# Side-chain swaps in a nanobody against a Chloroflexota glutaredoxin

The target is a glutaredoxin family protein from a Chloroflexota bacterium.

Target sequence: MAEIRGYVEGSHAEHEVLLYALSTCIWCRKTRQFLESEGVAFKFVYVDLVDPEERKAIRKHIRQFSDRMAFPTLIVDDEKCIVGVKPDAIKARLGL

Starting nanobody, numbered sequentially along the chain: EVQLVESGGGLVQAGGSLRLSCVASGITSSLFNMAWYRQPPGNERDWVATIIGRPTLYADSVKGRFTVSRDNAKNTLYLQMNSLEPEDTATYYCWDGTRNIWGQGTLVTVSS

Here is the predicted structure of the unmutated complex.
């Protein structure tokens, strides 16, 4: 059974971390695994599994930060977007 | 164990306002990854809004008229509905997306 969205607990919860992912994307899995290994608390949504109207709204949300509709997309504090598998950028943004 | 109870539904004239409440029991942290859905009479359940921490996402049909807010001290999620239209008539449900738990619903009827 595929999880559509959820929350992963972690000791590092200083920032609001939201992962937009696709359920079949290996790069999204790598990013999720990295967040988990660093102990980051984060929310995730598998965009391909949500209702079509909600998916449309998510795409609008991503476009606020990025011209690309690419996954994974990490949104931090609703202020900054990190697209792709970028562990160094993620660590720098979260102060890890 | 988490339970969700919606309230605040009723009959309102078109152009009016209502505020729905969703009280969550068994949650002591901030309310996040939660959504409002609605089921118009004789139709399937439609997505209305999702709150994901700071961002709140809205269906196009309600954007600008509906606002989600929360009161963590009361474990309550709110849906403020303004400029109501007859097409907003539905049973409104609160959903906890983290735990996949639904409330029982509250009926909103908007008369023209």
């Amino acid at each position: 059974m595929a999880e559509i969205r959820g929350y992963v607990e972690g000791s590092h919860a200083e920032h609001e971390v939201l992962l937009y992912a696709l359920s079949t994307c290996i790069w999204c899995r790598k990013t999720r695994q990295f967040l988990e290994s660093e102990g980051v608390a984060f929310k995730f949504v598998y965009v391909d599994l949500v209702d079509p109207e909600e998916r449309k709204a998510i795409r609008k949300h991503i476009r606020q930060f990025s011209d690309r509709m690419a996954f994974p997309t990490l949104i931090v504090d609703d202020e900054k977007c990190i697209v792709g598998v970028k562990p160094d950028a993620i660590k720098a943004r979260l102060g890890l | 164990e988490v339970q969700l109870v919606e309230s605040g539904g009723g009959l309102v004239q078109a152009g009016g306002s209502l505020r729905l409440s969703c009280v969550a029991s068994g949650i002591t942290s901030s309310l996040f990854n939660m959504a409002w859905y609605r089921q118009p009479p004789g139709n399937e359940r439609d997505w209305v809004a999702t709150i994901i921490g700071r961002p709140t996402l809205y269906a196009d049909s309600v954007k600008g008229r509906f606002t989600v807010s929360r009161d963590n001290a009361k474990n309550t999620l709110y849906l403020q509905m303004n400029s109501l239209e007859p097409e907003d008539t539905a049973t409104y449900y609160c959903w906890d997306g983290t735990r996949n738990i639904w409330g029982q619903g509250t009926l909103v009827t908007v008369s023209s």

All structures and outcomes here were predicted by a model, not measured in an experiment.

## The target's helix and strands

The first variant was Leu57→Asp, in the binder's CDR2, where leucine lay against the target's helical Ala57, Ile58 and His61. The swap was predicted to be very harmful. The model could not place the binder reliably, probably because burying a charge against this largely nonpolar patch is costly.

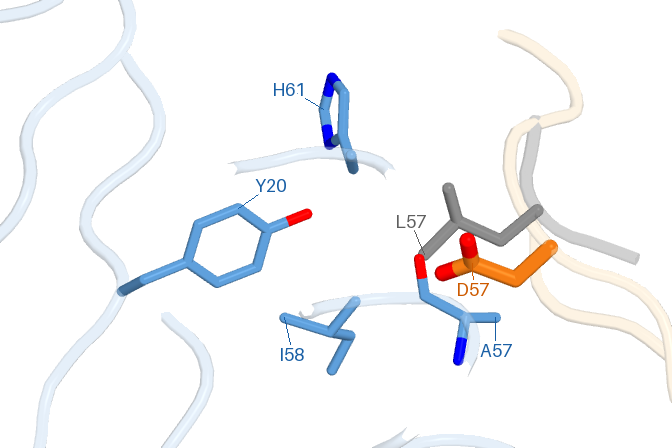
Leu57→Asp beside target Ala57, Ile58 and His61, with the old side chain gray, the new one orange and target residues blue. Only one of the repeated predictions is pictured each time, with dashes for its possible hydrogen bonds; only those that persist from model to model count as bonds in the text.

Phe32→Glu changed a CDR1 residue that rested on target Tyr7 and Lys43, both in strands. It came out ahead in the prediction and was carried forward. Glutamate formed a salt bridge with Lys43, which likely outweighed its closeness to the target's like-charged Glu16 and the lost contacts with Tyr7 and, at binder Leu57, with Ala57.

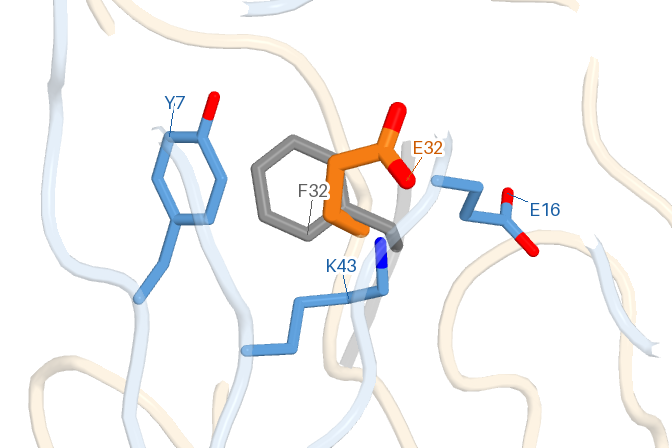
Phe32→Glu with target Tyr7, Glu16 and Lys43.

In CDR3, Gly97→Asn added a side chain where the binder only grazed target Arg5. The predicted effect was strongly negative, and no dependable binding arrangement emerged. There may be no room here, or the loop may need a backbone shape that suits glycine.

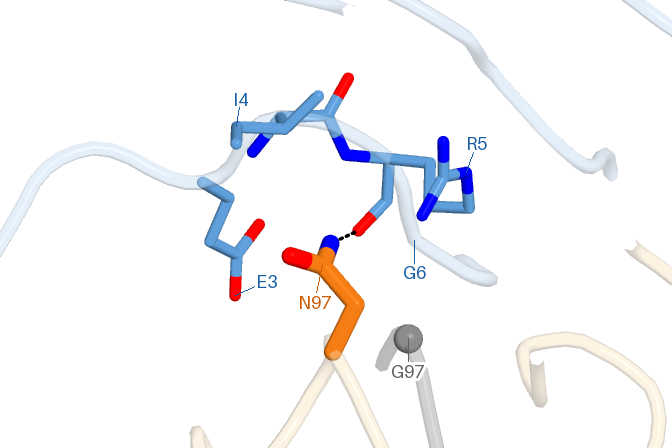
Gly97→Asn near target Ile4, Arg5 and Gly6.

## CDR2 and the acidic residues

Gly53→Ser altered a CDR2 glycine that brushed target Glu16 and Lys43. This variant fell far behind in the prediction. Serine made only faint contact with Leu18, Lys43 and His61, while binder Ile52 came away from Lys43, suggesting that even a small side chain shifted the loop.

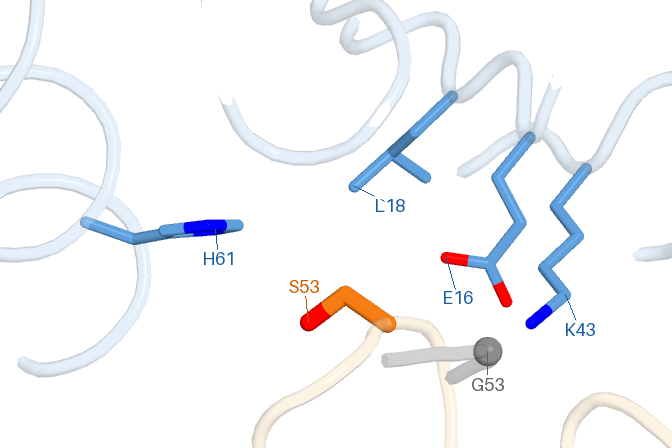
Gly53→Ser with target Glu16, Leu18, Lys43 and His61.

Next came Arg54→Leu. The arginine lay along the target's loop residues Asp77 and Asp78, with a salt bridge to Asp77 and a hydrogen bond to its backbone. The swap was predicted to be very harmful. Leucine kept a backbone hydrogen bond to target Glu16 and touched both aspartates, but the bonds to Asp77 disappeared, as did contacts from binder Asn33 and Thr98 to target Gly6. This acidic cluster appears to need a positive partner.

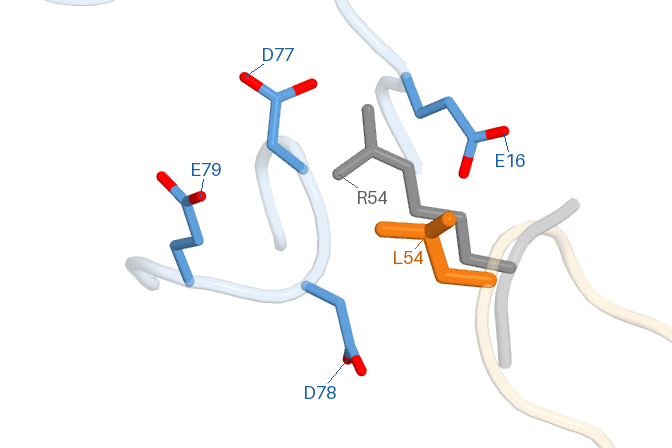
Arg54→Leu among target Glu16, Asp77 and Asp78.

Thr50→Ile removed a CDR2 hydroxyl at a position that hydrogen-bonded to the target's helical Glu54. The predicted effect was strongly negative, with no trustworthy placement of the binder. Isoleucine is branched like threonine but larger and nonpolar, so it may have crowded Glu54 while depriving it of a partner.

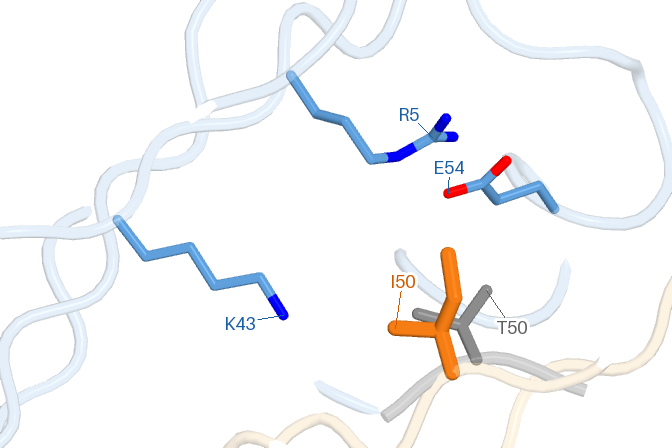
Thr50→Ile with target Arg5, Lys43 and Glu54.

Tyr58→His affected a CDR2 residue that only skimmed target Ala57. It was predicted to be helpful and joined Glu32 in the best design so far. Histidine was just as peripheral, but elsewhere binder Glu32 gained contact with Tyr7, Asn33 hydrogen-bonded to the backbone of target Phe44, and Leu57 regained Ala57. The benefit was probably indirect, since the histidine's own contacts do not explain it.

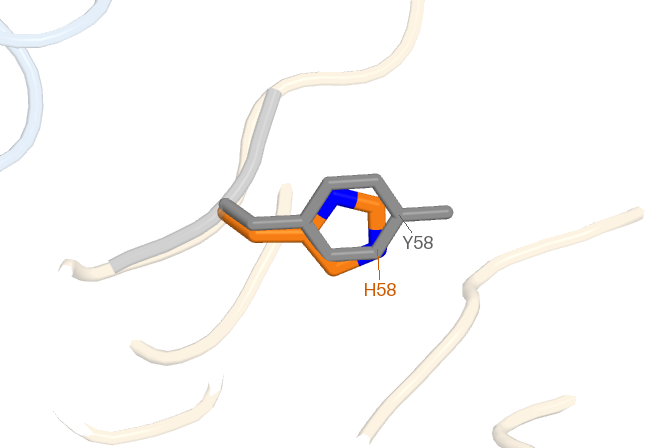
Tyr58→His, with no target residue close enough to draw.

## CDR1

Glu32→Leu replaced the binder residue that touched target Tyr7 and paired with Lys43. The variant came out behind in the prediction. Leucine hardly reached Lys43, and binder Thr98 lost its hydrogen bond to the Tyr7 backbone. As with the original phenylalanine, a nonpolar side chain seemed a poorer match for the lysine than an acid.

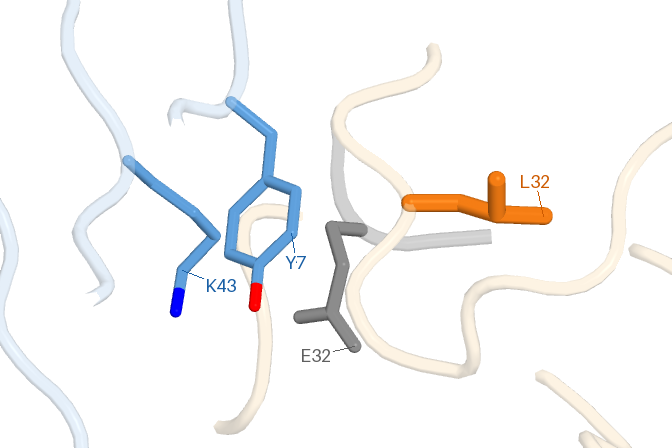
Glu32→Leu beside target Tyr7 and Lys43.

Thr28→Ser trimmed a binder residue with no consistent target contact. It was predicted to be harmless but no real gain, so threonine stayed. Serine did not engage the target either, which likely explains the indifference.

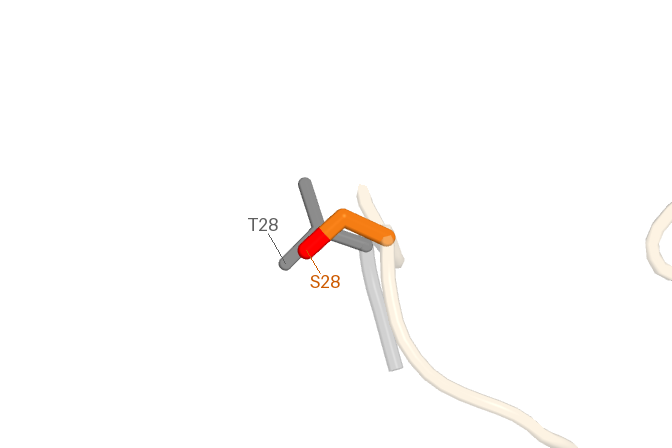
Thr28→Ser, with no target residue within drawing range.

## Around the target's Leu18, Lys43 and His61

Pro55→Val changed a CDR2 residue that sat against target His61 and Asp78. The predicted effect was positive, and Val55 was kept alongside Glu32 and His58. Valine held the same contacts, while neighboring Arg54 gained contact with Asp78. Releasing proline's backbone constraint while keeping a compact side chain may have let the loop settle better.

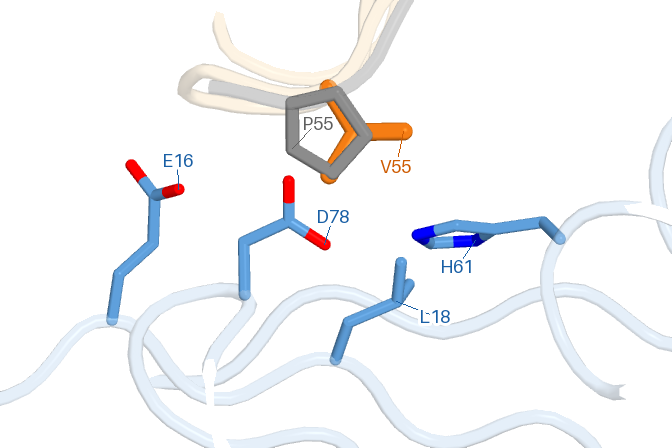
Pro55→Val with target Glu16, Leu18, His61 and Asp78.

Ile52→Gly removed the CDR2 side chain that nestled against target Leu18 and Lys43. This came out far behind in the prediction, and the model found no convincing complex. The swap presumably left a gap over the target's strands and made the loop floppier.

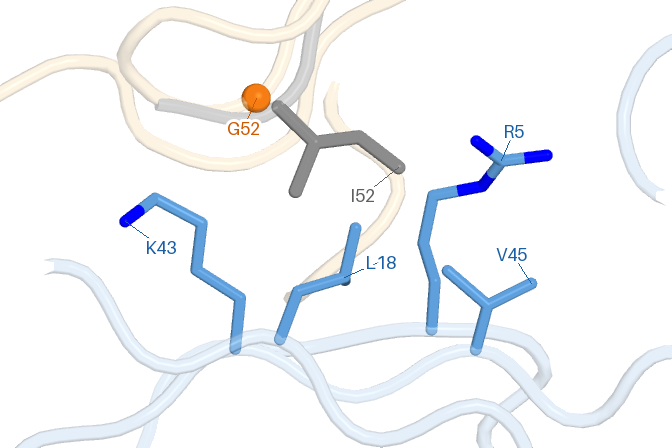
Ile52→Gly near target Leu18, Lys43 and Val45.

Ile52→Asn put an amide in place of that same contact with Leu18 and Lys43. The predicted effect was strongly negative. The binder's position was again uncertain, plausibly because a polar group is a poor partner for leucine and the hydrocarbon stem of lysine.

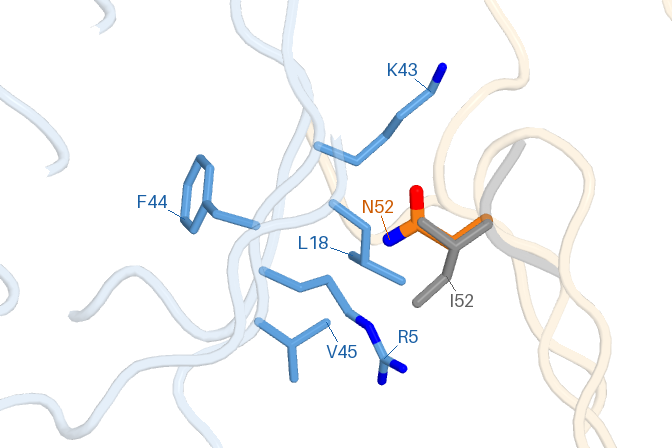
Ile52→Asn laid onto the earlier design's pose, with target Leu18, Lys43 and Val45.

Leu57→Thr shortened the binder side chain spanning target Ala57, Ile58 and His61. It was predicted to be very harmful. Threonine reached only Ala57; binder Asn33 also lost contacts with Gly6 and Phe44, and Arg54 lost its salt bridge to Asp77. Together with the aspartate result, this suggests that the helix needs leucine's reach and nonpolar surface.

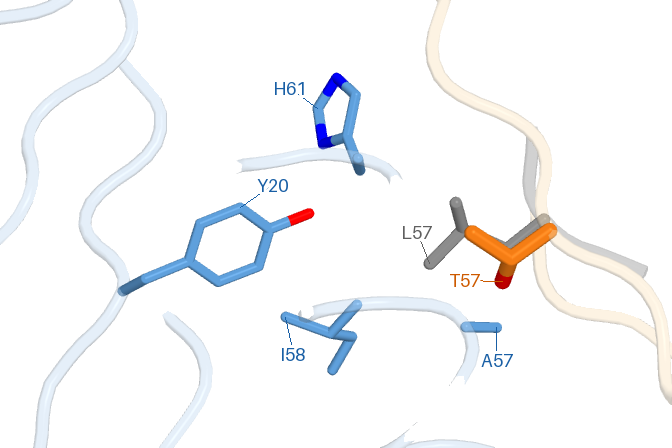
Leu57→Thr against target Ala57, Ile58 and His61.

With Ile52→Trp, a large ring replaced the binder's contact with Leu18 and Lys43. The variant landed far behind in the prediction. No reliable complex was modelled, most likely because tryptophan, although hydrophobic, was too bulky for the space.

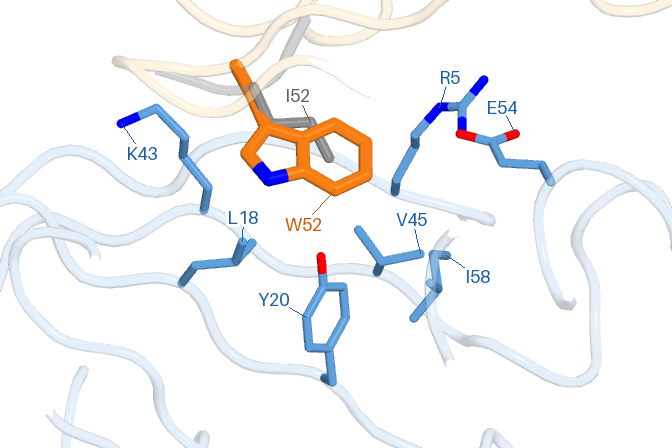
Ile52→Trp surrounded by target Leu18, Tyr20, Lys43, Val45 and Ile58.

Glu32→Trp exchanged the CDR1 acid that touched target Tyr7, bridged to Lys43 and sat near Glu16. The predicted effect was strongly negative. Tryptophan still touched Tyr7 and Lys43 and removed the like-charge pairing with Glu16, but it could not form the salt bridge. That ion pair seems the best explanation for glutamate outperforming phenylalanine, leucine and tryptophan.

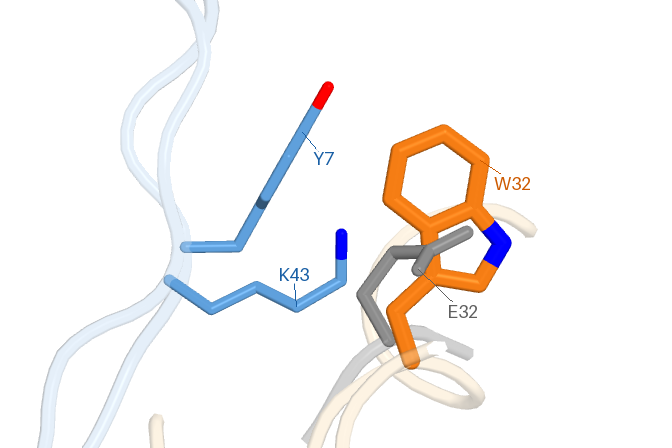
Glu32→Trp beside target Tyr7 and Lys43.

Ile52→Val took a single carbon from the binder side chain resting on Leu18 and Lys43. The swap was predicted to be very harmful. Valine touched the same residues, so the contacts do not account for the size of the drop. Since smaller, larger and polar replacements all fared badly, a close fit to isoleucine's shape is a reasonable inference.

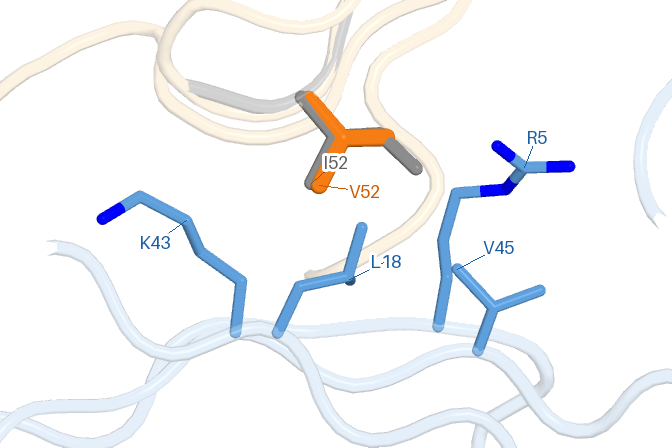
Ile52→Val with target Leu18, Lys43 and Val45.

Val55→Met lengthened the CDR2 residue lying against target His61 and Asp78. It came out far behind in the prediction. Methionine kept His61 but traded Asp78 for Leu18. Binder Asn33 lost its hydrogen bonds to the backbones of target Gly6 and Phe44 and gained one to that of Arg5, hinting that the longer side chain nudged the binder out of position.

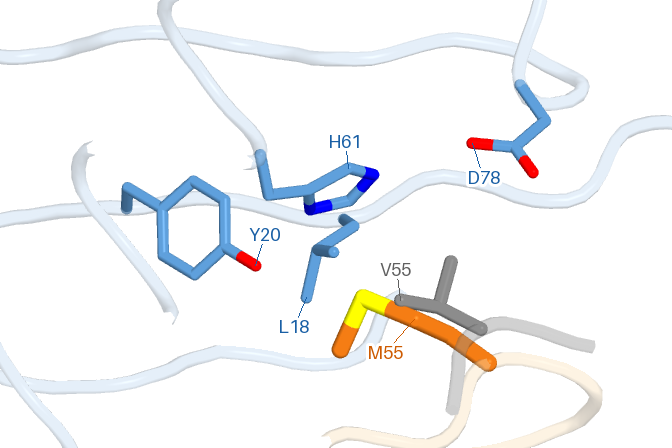
Val55→Met with target Leu18, Tyr20, His61 and Asp78.

## The whole interface

The best design overall carried Phe32→Glu/Pro55→Val/Tyr58→His. It came out far ahead of the starting nanobody in the prediction, with a confidently modelled interface.

Final sequence: EVQLVESGGGLVQAGGSLRLSCVASGITSSLENMAWYRQPPGNERDWVATIIGRVTLHADSVKGRFTVSRDNAKNTLYLQMNSLEPEDTATYYCWDGTRNIWGQGTLVTVSS

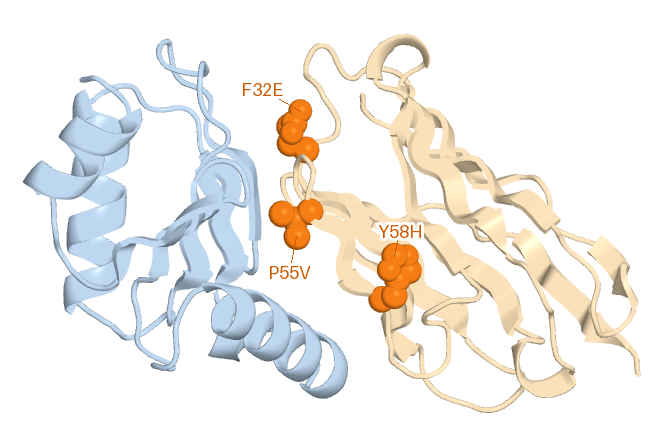
The final complex, with the target pale blue, the binder pale orange and side chains that differ from the start as orange spheres.

Against this target, the predictions favor a binder whose CDR2 supplies closely fitted nonpolar side chains: Ile52 on the target's Leu18 and Lys43, Leu57 across helical Ala57, Ile58 and His61, and a compact Val55 at His61 and Asp78. Around these, they favor complementary polar groups: Glu32 for target Lys43, Arg54 for the acidic Glu16, Asp77 and Asp78, and Thr50 for Glu54 and Arg5. Histidine was preferred to tyrosine at binder position 58, apparently indirectly.

The binder's Asn33, Trp95 and Thr98 also engaged the target between Ile4 and Tyr7, Trp47 covered the helix around Glu53 and Glu54, and Asp60 paired with Lys56. None of these binder residues was swapped, so their importance is untested.

The predictions argue against adding side chains at the binder's Gly53 or Gly97, resizing Ile52, putting short polar residues at position 57 or lengthening position 55. They also disfavor trading the charged or hydrogen-bonding groups at positions 32, 50 and 54 for nonpolar ones.